# Swapping side chains on a minibinder for an HTH domain protein

Our target is an HTH (helix-turn-helix) domain-containing protein from the Bacteroidota/Chlorobiota group, and the sequence may be just one domain of it. The site spans helices and loops and mixes hydrophobic, aromatic and charged side chains.

The target sequence: MALYNYINRIERMDTLIRRKSTGTPKELAEKLNISERWLYIFLDELRSELNCPIRYDRRQRSYVYEIPGRVTIGFKSEMVN

Our starting design, a helical minibinder of 76 residues: DEDEAEDIIEQIRALIREAEENPSRSGYRRYYNEFEKLVERVEKGAGKMSDRVLTKLAILLLRLMRRIEEIKEEDD

Here is the predicted structure of the unmutated complex.
């Protein structure tokens, strides 16, 4: 139960980053219902453990992936059939 | 507590390494059973773990599950 909430936050963050709709760090933290400090820890863990190339883009006012892609947690490409 | 969480982290990392080194479909059920045991340990200890520790555990467990699913789909 508790673990599932953290998994859902990861998946929601991935969706927002892919859509370039996270907003500022404050806005993203509010959307995820976490503190801004916790958000930075969360981003650091994603970068280190999943090698996600996440950066903040000031022009788009969103976190973005530097290389087209998505978080590799539980999602499978259609190219496998 | 921190010692319990560190032990779980080490077990998850070891299982990820083992699944990467032995990508046999015949082993995937064992990996999945070990994964479920680790999830249960995390859930039982979650009340004693910080949000930071639980976040790290969630990320590692998702990485492990991803690897197990890849093994299932690579064989046959």
């Amino acid at each position: 139960m508790a673990l599932y909430n953290y998994i859902n936050r990861i998946e929601r963050m991935d969706t927002l980053i892919r859509r370039k709709s996270t907003g500022t760090p404050k806005e993203l933290a509010e959307k995820l219902n976490i503190s801004e400090r916790w958000l930075y820890i969360f981003l650091d863990e994603l970068r280190s453990e999943l090698n996600c190339p996440i950066r903040y883009d000031r022009r788009q006012r969103s976190y973005v992936y530097e290389i087209p892609g998505r978080v590799t947690i539980g999602f499978k490409s259609e190219m496998v059939n | 507590d921190e010692d319990e969480a560190e032990d779980i982290i080490e077990q998850i990392r070891a299982l990820i390494r083992e699944a990467e080194e032995n990508p046999s479909r015949s082993g995937y059920r064992r990996y999945y059973n070990e994964f479920e045991k680790l999830v249960e340990r995390v859930e039982k200890g979650a009340g004693k773990m910080s949000d930071r520790v639980l976040t790290k555990l969630a990320i590692l467990l998702l990485r492990l599950m991803r690897r197990i699913e890849e093994i299932k789909e690579e064989d046959d």

Every effect we discuss rests on how a structure-prediction model rates the interface, so structures and outcomes alike are computed, not measured. Each round makes swaps in the binder and compares the result with the working design, the highest-ranked one up to that point.

## Round 1: E43V and D51F

With E43V and D51F together, the design ranks far worse. Before the swaps, E43 in the binder's second helix hydrogen-bonds to the backbone of target A2 and L3, and D51 in the third helix hydrogen-bonds to target Y6. Neither new side chain can make such bonds, which may be why the model cannot place this variant reliably. We discard it.

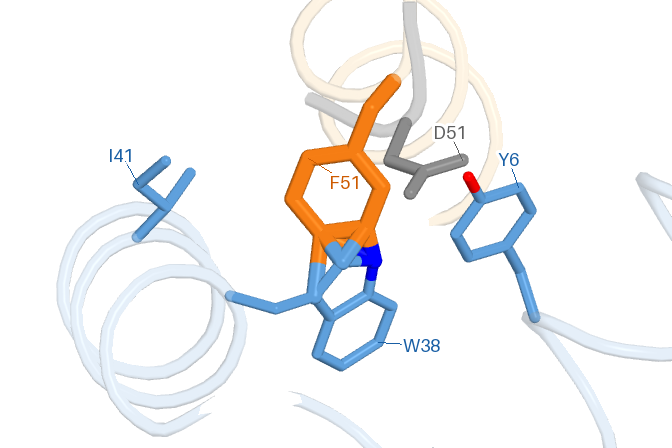
D51F with target Y6, W38 and I41; in the close-ups, the old side chain is gray, the new one orange and the target's residues blue. Throughout, dashed lines are the polar contacts of just the one model drawn; the discussion ignores those that don't recur across predictions.

## Round 2: L60E

The predicted effect of L60E is negative. This third-helix leucine rests against target E49, so a glutamate here would put one acid beside another. Repulsion is a plausible cause, though the variant's position is too uncertain to show it. Leucine stays.

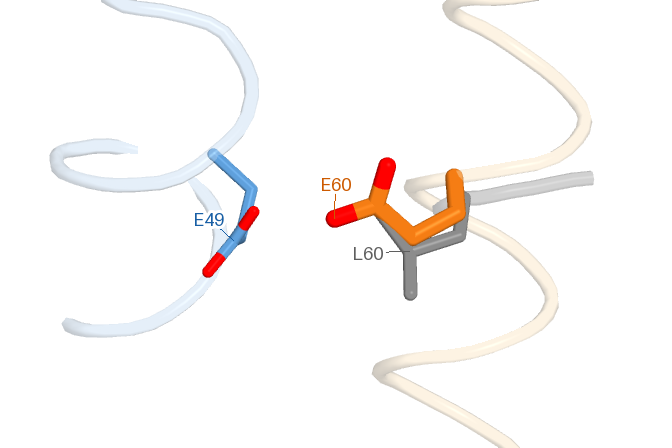
L60E with target E49.

## Round 3: L61I and E73R

L61I with E73R leaves the ranking about level. In the third helix, isoleucine keeps the leucine's contact with target L3. Farther along, binder E73 lies against target K76, and arginine brings a second positive charge there. Either both swaps matter little or they offset each other, and we keep neither.

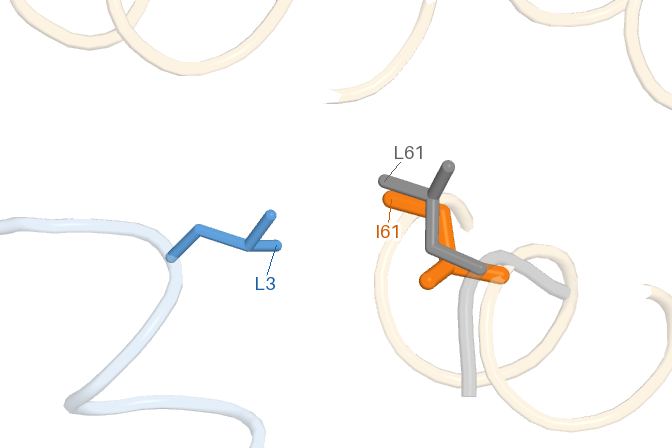
L61I with target L3.

## Round 4: L62V

L62V ranks better and becomes the working design. The third-helix leucine touches target I10 and I73, whereas valine touches L50 and I73. Binder A58 also comes into contact with target Y6, suggesting that a smaller hydrophobic side chain lets the helix settle more snugly.

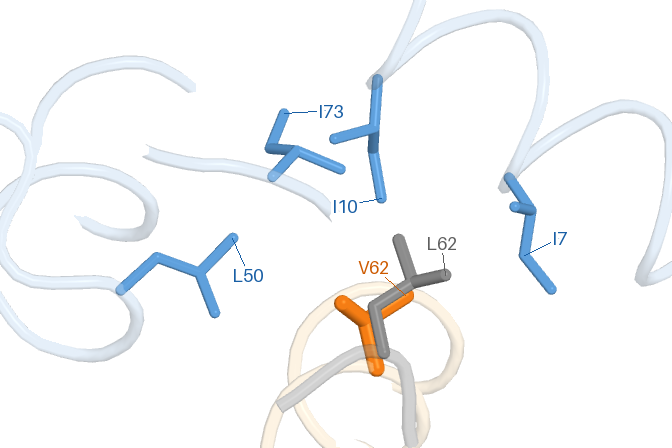
L62V with target I7, I10, L50 and I73.

## Round 5: D51N and L60M

Pairing D51N with L60M has a negative predicted effect. In the working design, binder D51 has a salt bridge to target R9 as well as its hydrogen bond to Y6. Neutral asparagine keeps the hydrogen bond but loses the bridge, while methionine at 60 only grazes target E49. Either loss could matter, and the pair is dropped.

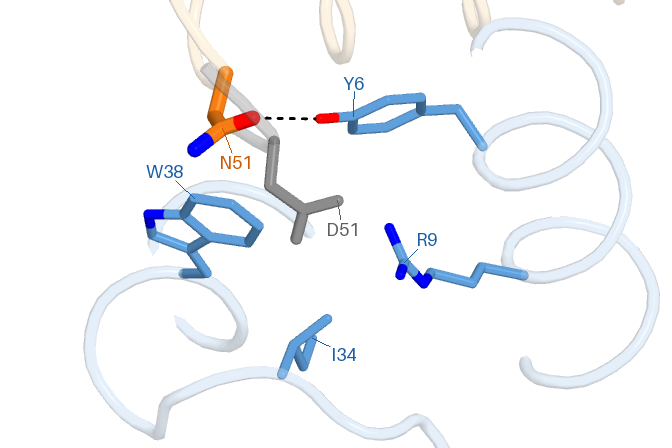
D51N with target Y6, R9, I34 and W38.

## Round 6: E43M and L54I

The variant carrying E43M and L54I ranks worse. Methionine cannot reproduce the hydrogen bonds from binder E43 to the backbone of target A2 and L3. Isoleucine changes the shape of a third-helix side chain that leans on target Y6. With no dependable model of the complex, we cannot apportion the blame, and we keep neither swap.

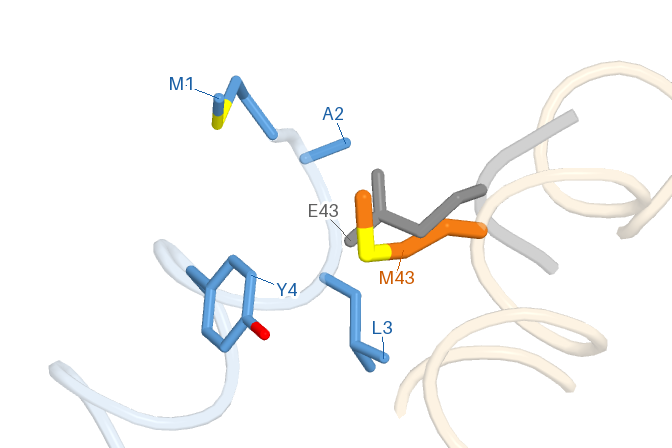
E43M with target M1, A2, L3 and Y4.

## Round 7: D51F and R52H

For D51F with R52H, the predicted effect is strongly negative. Phenylalanine removes the polar links from binder D51 to target Y6 and R9, and histidine shortens the neighboring arginine, which lies along target W38 and I41. The model finds no convincing arrangement. Sharing D51F with round 1 makes that swap a suspect, but it is never tested alone. We set the pair aside.

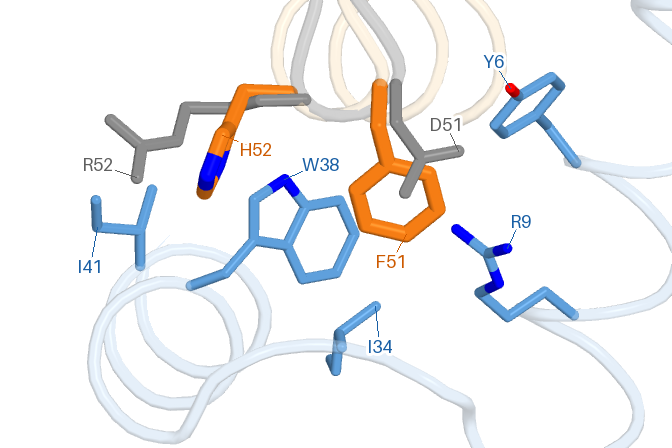
D51F and R52H, laid onto the earlier design's pose, with target Y6, R9, I34, W38 and I41.

## Round 8: D51E

On its own, D51E ranks worse. Glutamate keeps the charge but reaches one carbon farther. It hydrogen-bonds to target W38, giving up the hydrogen bond to Y6 and the salt bridge to R9, and binder E43 loses its bond to the backbone of target L3. Reach evidently matters here, so aspartate remains.

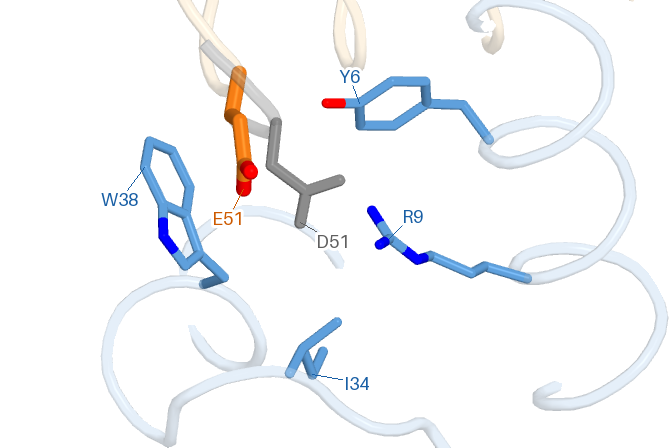
D51E with target Y6, R9, I34 and W38.

## Round 9: D51S and E73M

D51S and E73M together have a negative predicted effect. Serine still hydrogen-bonds to target Y6 but has no charge to pair with R9. Binder position 73 now makes no consistent contact as either glutamate or methionine. The lost salt bridge is the likelier cause, though it is not isolated, and the working design stands.

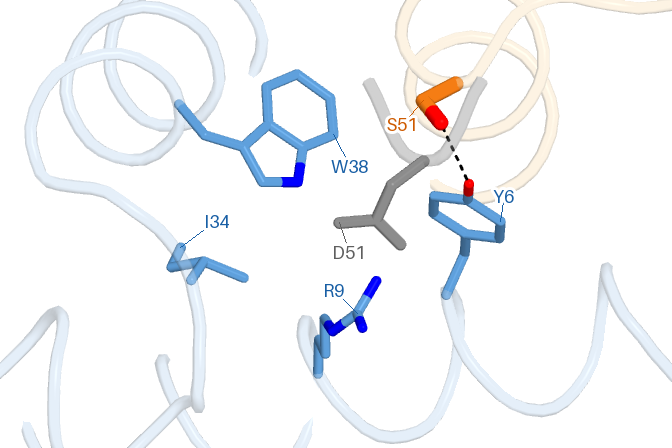
D51S with target Y6, R9, I34 and W38.

## Round 10: I59T and L60M

Here I59T joins L60M, and the design ranks worse. Binder I59 sits mid-interface on the third helix, among target I10, F42, E45, L46, E49 and L50. The smaller, more polar threonine loses hydrophobic I10, F42 and L46, while methionine at 60 still meets E49. The salt bridge from binder R13 to target E49 also disappears. Poorer hydrophobic packing is a reasonable explanation, and both swaps go.

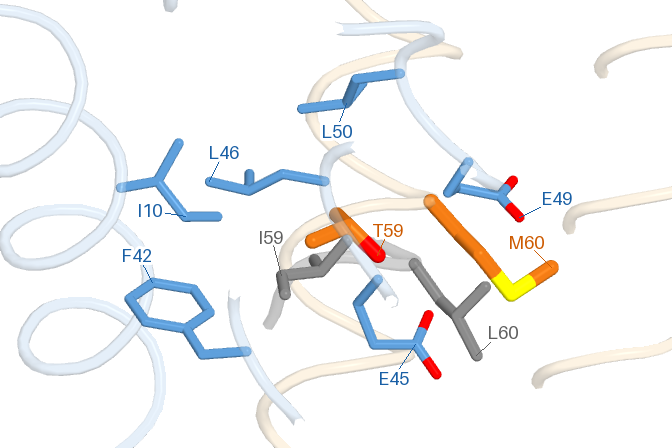
I59T and L60M with target I10, F42, E45, L46, E49 and L50.

## Round 11: D51Y and A58L

D51Y combined with A58L ranks far worse. Both binder positions face target Y6, and both gain bulk, while position 51 also loses the charge that pairs with target R9. Crowding may contribute, but the model gives no trustworthy placement to check. We carry neither forward.

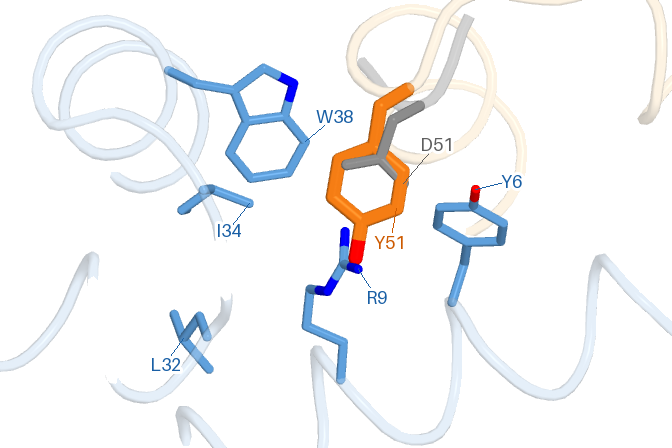
D51Y, laid onto the earlier design's pose, with target Y6, R9, L32, I34 and W38.

## Round 12: V39R and A58S

The predicted effect of V39R with A58S is negative. Valine in the second helix offers a hydrophobic partner to target L3, which the charged arginine hardly reaches. Serine at 58 keeps alanine's contact with target Y6. Binder R52 gains a salt bridge to target E45, but binder D51, T55 and I59 lose packing against the aromatic Y6, W38 and F42, respectively. That looks like a poor trade, and we leave it behind.

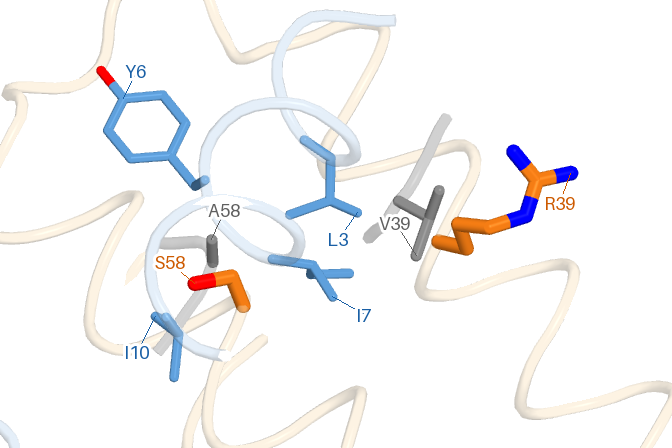
A58S and V39R with target L3, Y6, I7 and I10.

## Round 13: R52I

R52I has an essentially neutral predicted effect. Isoleucine keeps the arginine's contact with target I41 and lets go of W38. Neither that contact nor the positive charge seems essential at this third-helix position. The working design retains arginine.

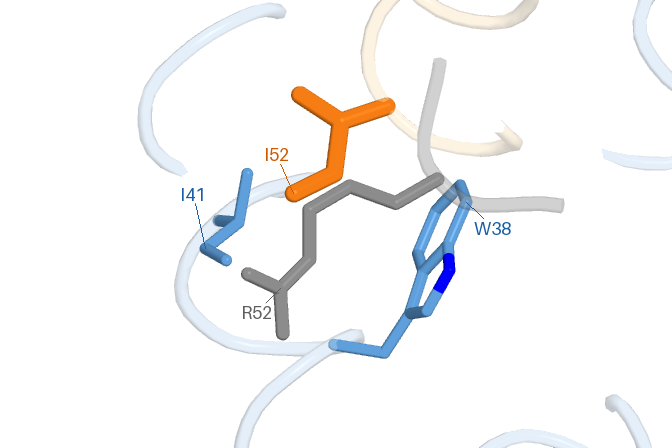
R52I with target W38 and I41.

## Round 14: L54M and K72R

With L54M and K72R, the design ranks better, and both are carried forward. Leucine at 54 touches target Y6, and the longer, flexible methionine reaches L3 as well. Binder position 72, late in the third helix, has no lasting contact before or after. The added hydrophobic contact is the visible explanation, though the swaps are not tested separately.

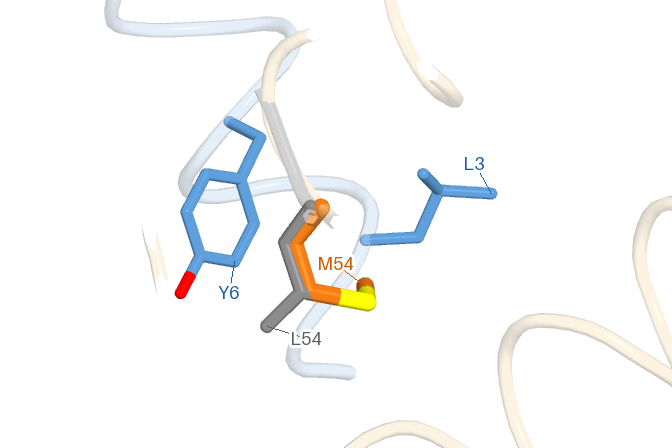
L54M with target L3 and Y6.

## Round 15: A58M

A58M ranks worse. Alanine touches target Y6, and methionine adds A2 and L3, but the binder shifts on the target. Despite some new contacts, the hydrogen bonds from binder D51 to target Y6 and from binder E43 to the backbone of target L3 both break. A large side chain appears to push the partners out of register, so alanine stays.

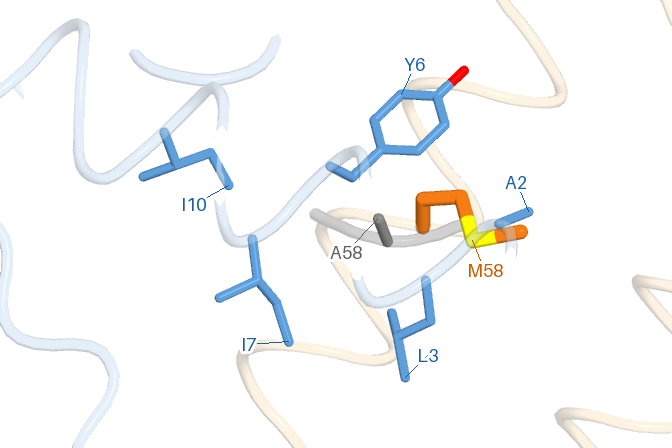
A58M with target A2, L3, Y6, I7 and I10.

## Round 16: M54K and V62I

M54K plus V62I has a large negative predicted effect. Lysine puts a charge where methionine meets target L3 and Y6, and isoleucine adds bulk where valine fits against target L50 and I73. Either could disturb the packing, but the predicted complex is too uncertain to tell us which. We keep methionine and valine.

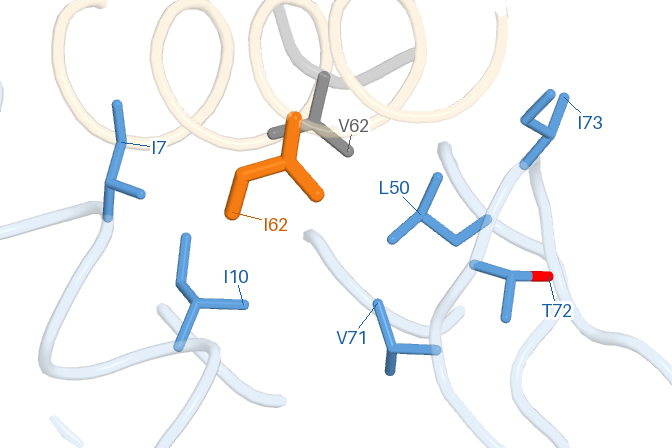
V62I with target I7, I10, L50, V71, T72 and I73.

## Round 17: T55D and R66Q

For T55D with R66Q, the predicted effect is positive, and both third-helix swaps enter the working design. Threonine at 55 touches target W38 and F42. Aspartate keeps those contacts and adds packing with Y6, a salt bridge to R9 and a hydrogen bond to W38. At 66, arginine touches target F75 and hydrogen-bonds to the backbone of L50, whereas glutamine bonds to the backbone of target T72. The acid looks well matched to its surroundings, but the credit belongs to the pair.

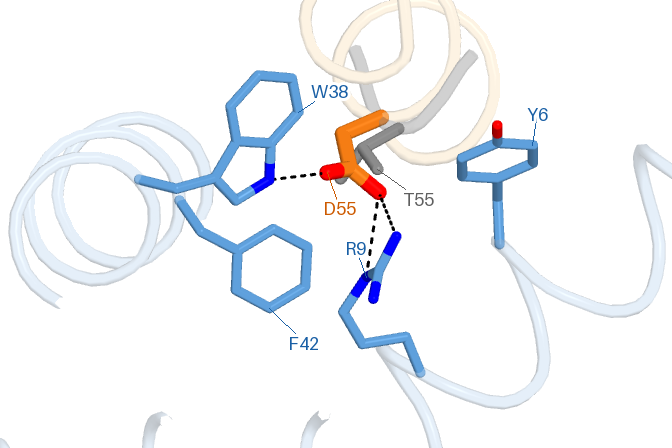
T55D with target Y6, R9, W38 and F42.

## Round 18: E69S

After E69S, the ranking is practically unchanged. The glutamate, late in the third helix, has no regular partner on the target, and serine merely brushes target G74. Little seems to be gained or lost, and glutamate remains.

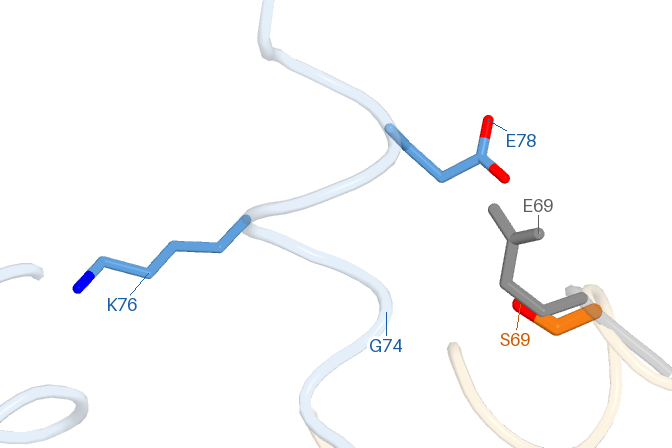
E69S with target G74, K76 and E78.

## Round 19: K37D and M65T

K37D with M65T ranks better, and we keep both. Position 37, in the second helix, stays out of regular contact. In the third helix, threonine at 65 keeps methionine's contacts with target G74 and F75 and adds a hydrogen bond to the G74 backbone. Binder Y32 now meets target F75 and hydrogen-bonds to E78, which binder F35 also touches, while contacts with target A2 and L3 thin out. The shorter, polar side chain may let this end of the target draw closer, although K37D could contribute too.

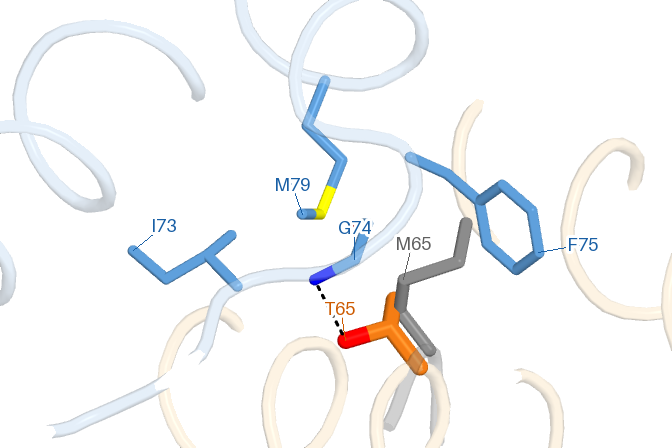
M65T with target I73, G74, F75 and M79.

## What this target wants from a binder

The best design overall carries K37D, L54M, T55D, L62V, M65T, R66Q and K72R. It ranks far better than the start, and its predicted interface is confident.

The final sequence: DEDEAEDIIEQIRALIREAEENPSRSGYRRYYNEFEDLVERVEKGAGKMSDRVMDKLAILLVRLTQRIEEIREEDD

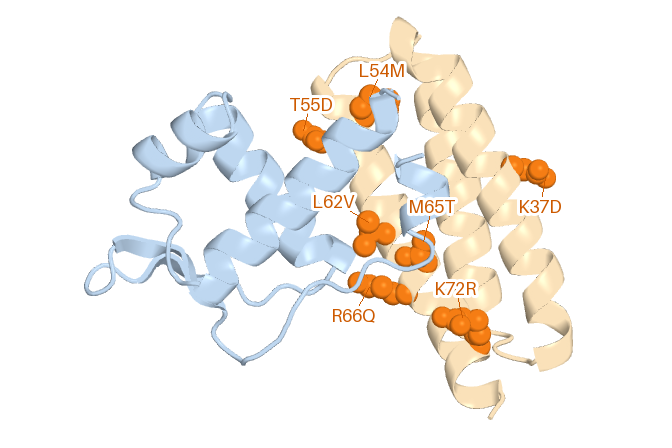
The whole final complex, with the target pale blue, the binder pale orange and side chains that differ from the start as orange spheres.

The predictions favor an interface carried by the binder's third helix, with hydrophobic side chains of the right size. Binder I59 reaches target I10, F42, L46 and L50, and valine at 62 suits target L50 and I73. Binder M54 spans target L3 and Y6, with a small A58 beside Y6.

Around that core, they favor short acids at binder 51 and 55. In the final model, D51 hydrogen-bonds to target Y6, while D55 pairs with target R9 and bonds to W38. Binder R13, K56 and R63 supply positive charge opposite target E45 and E49. Polar side chains at binder 43, 65 and 66 bond to the target's backbone at L3, G74 and T72, and the binder's aromatic Y32 and F35 cover target F75 and E78.

The clearest things to avoid, each tested alone, are a longer acid at binder 51, methionine's bulk at 58 and an acid at 60, facing target E49. Paired swaps also argue, less directly, against aromatic or neutral residues at 51, threonine at 59, a positive charge at 39 or 54, and a hydrophobic residue at 43. Binder positions 52 and 69 look more forgiving in the predictions, at least for the swaps tried.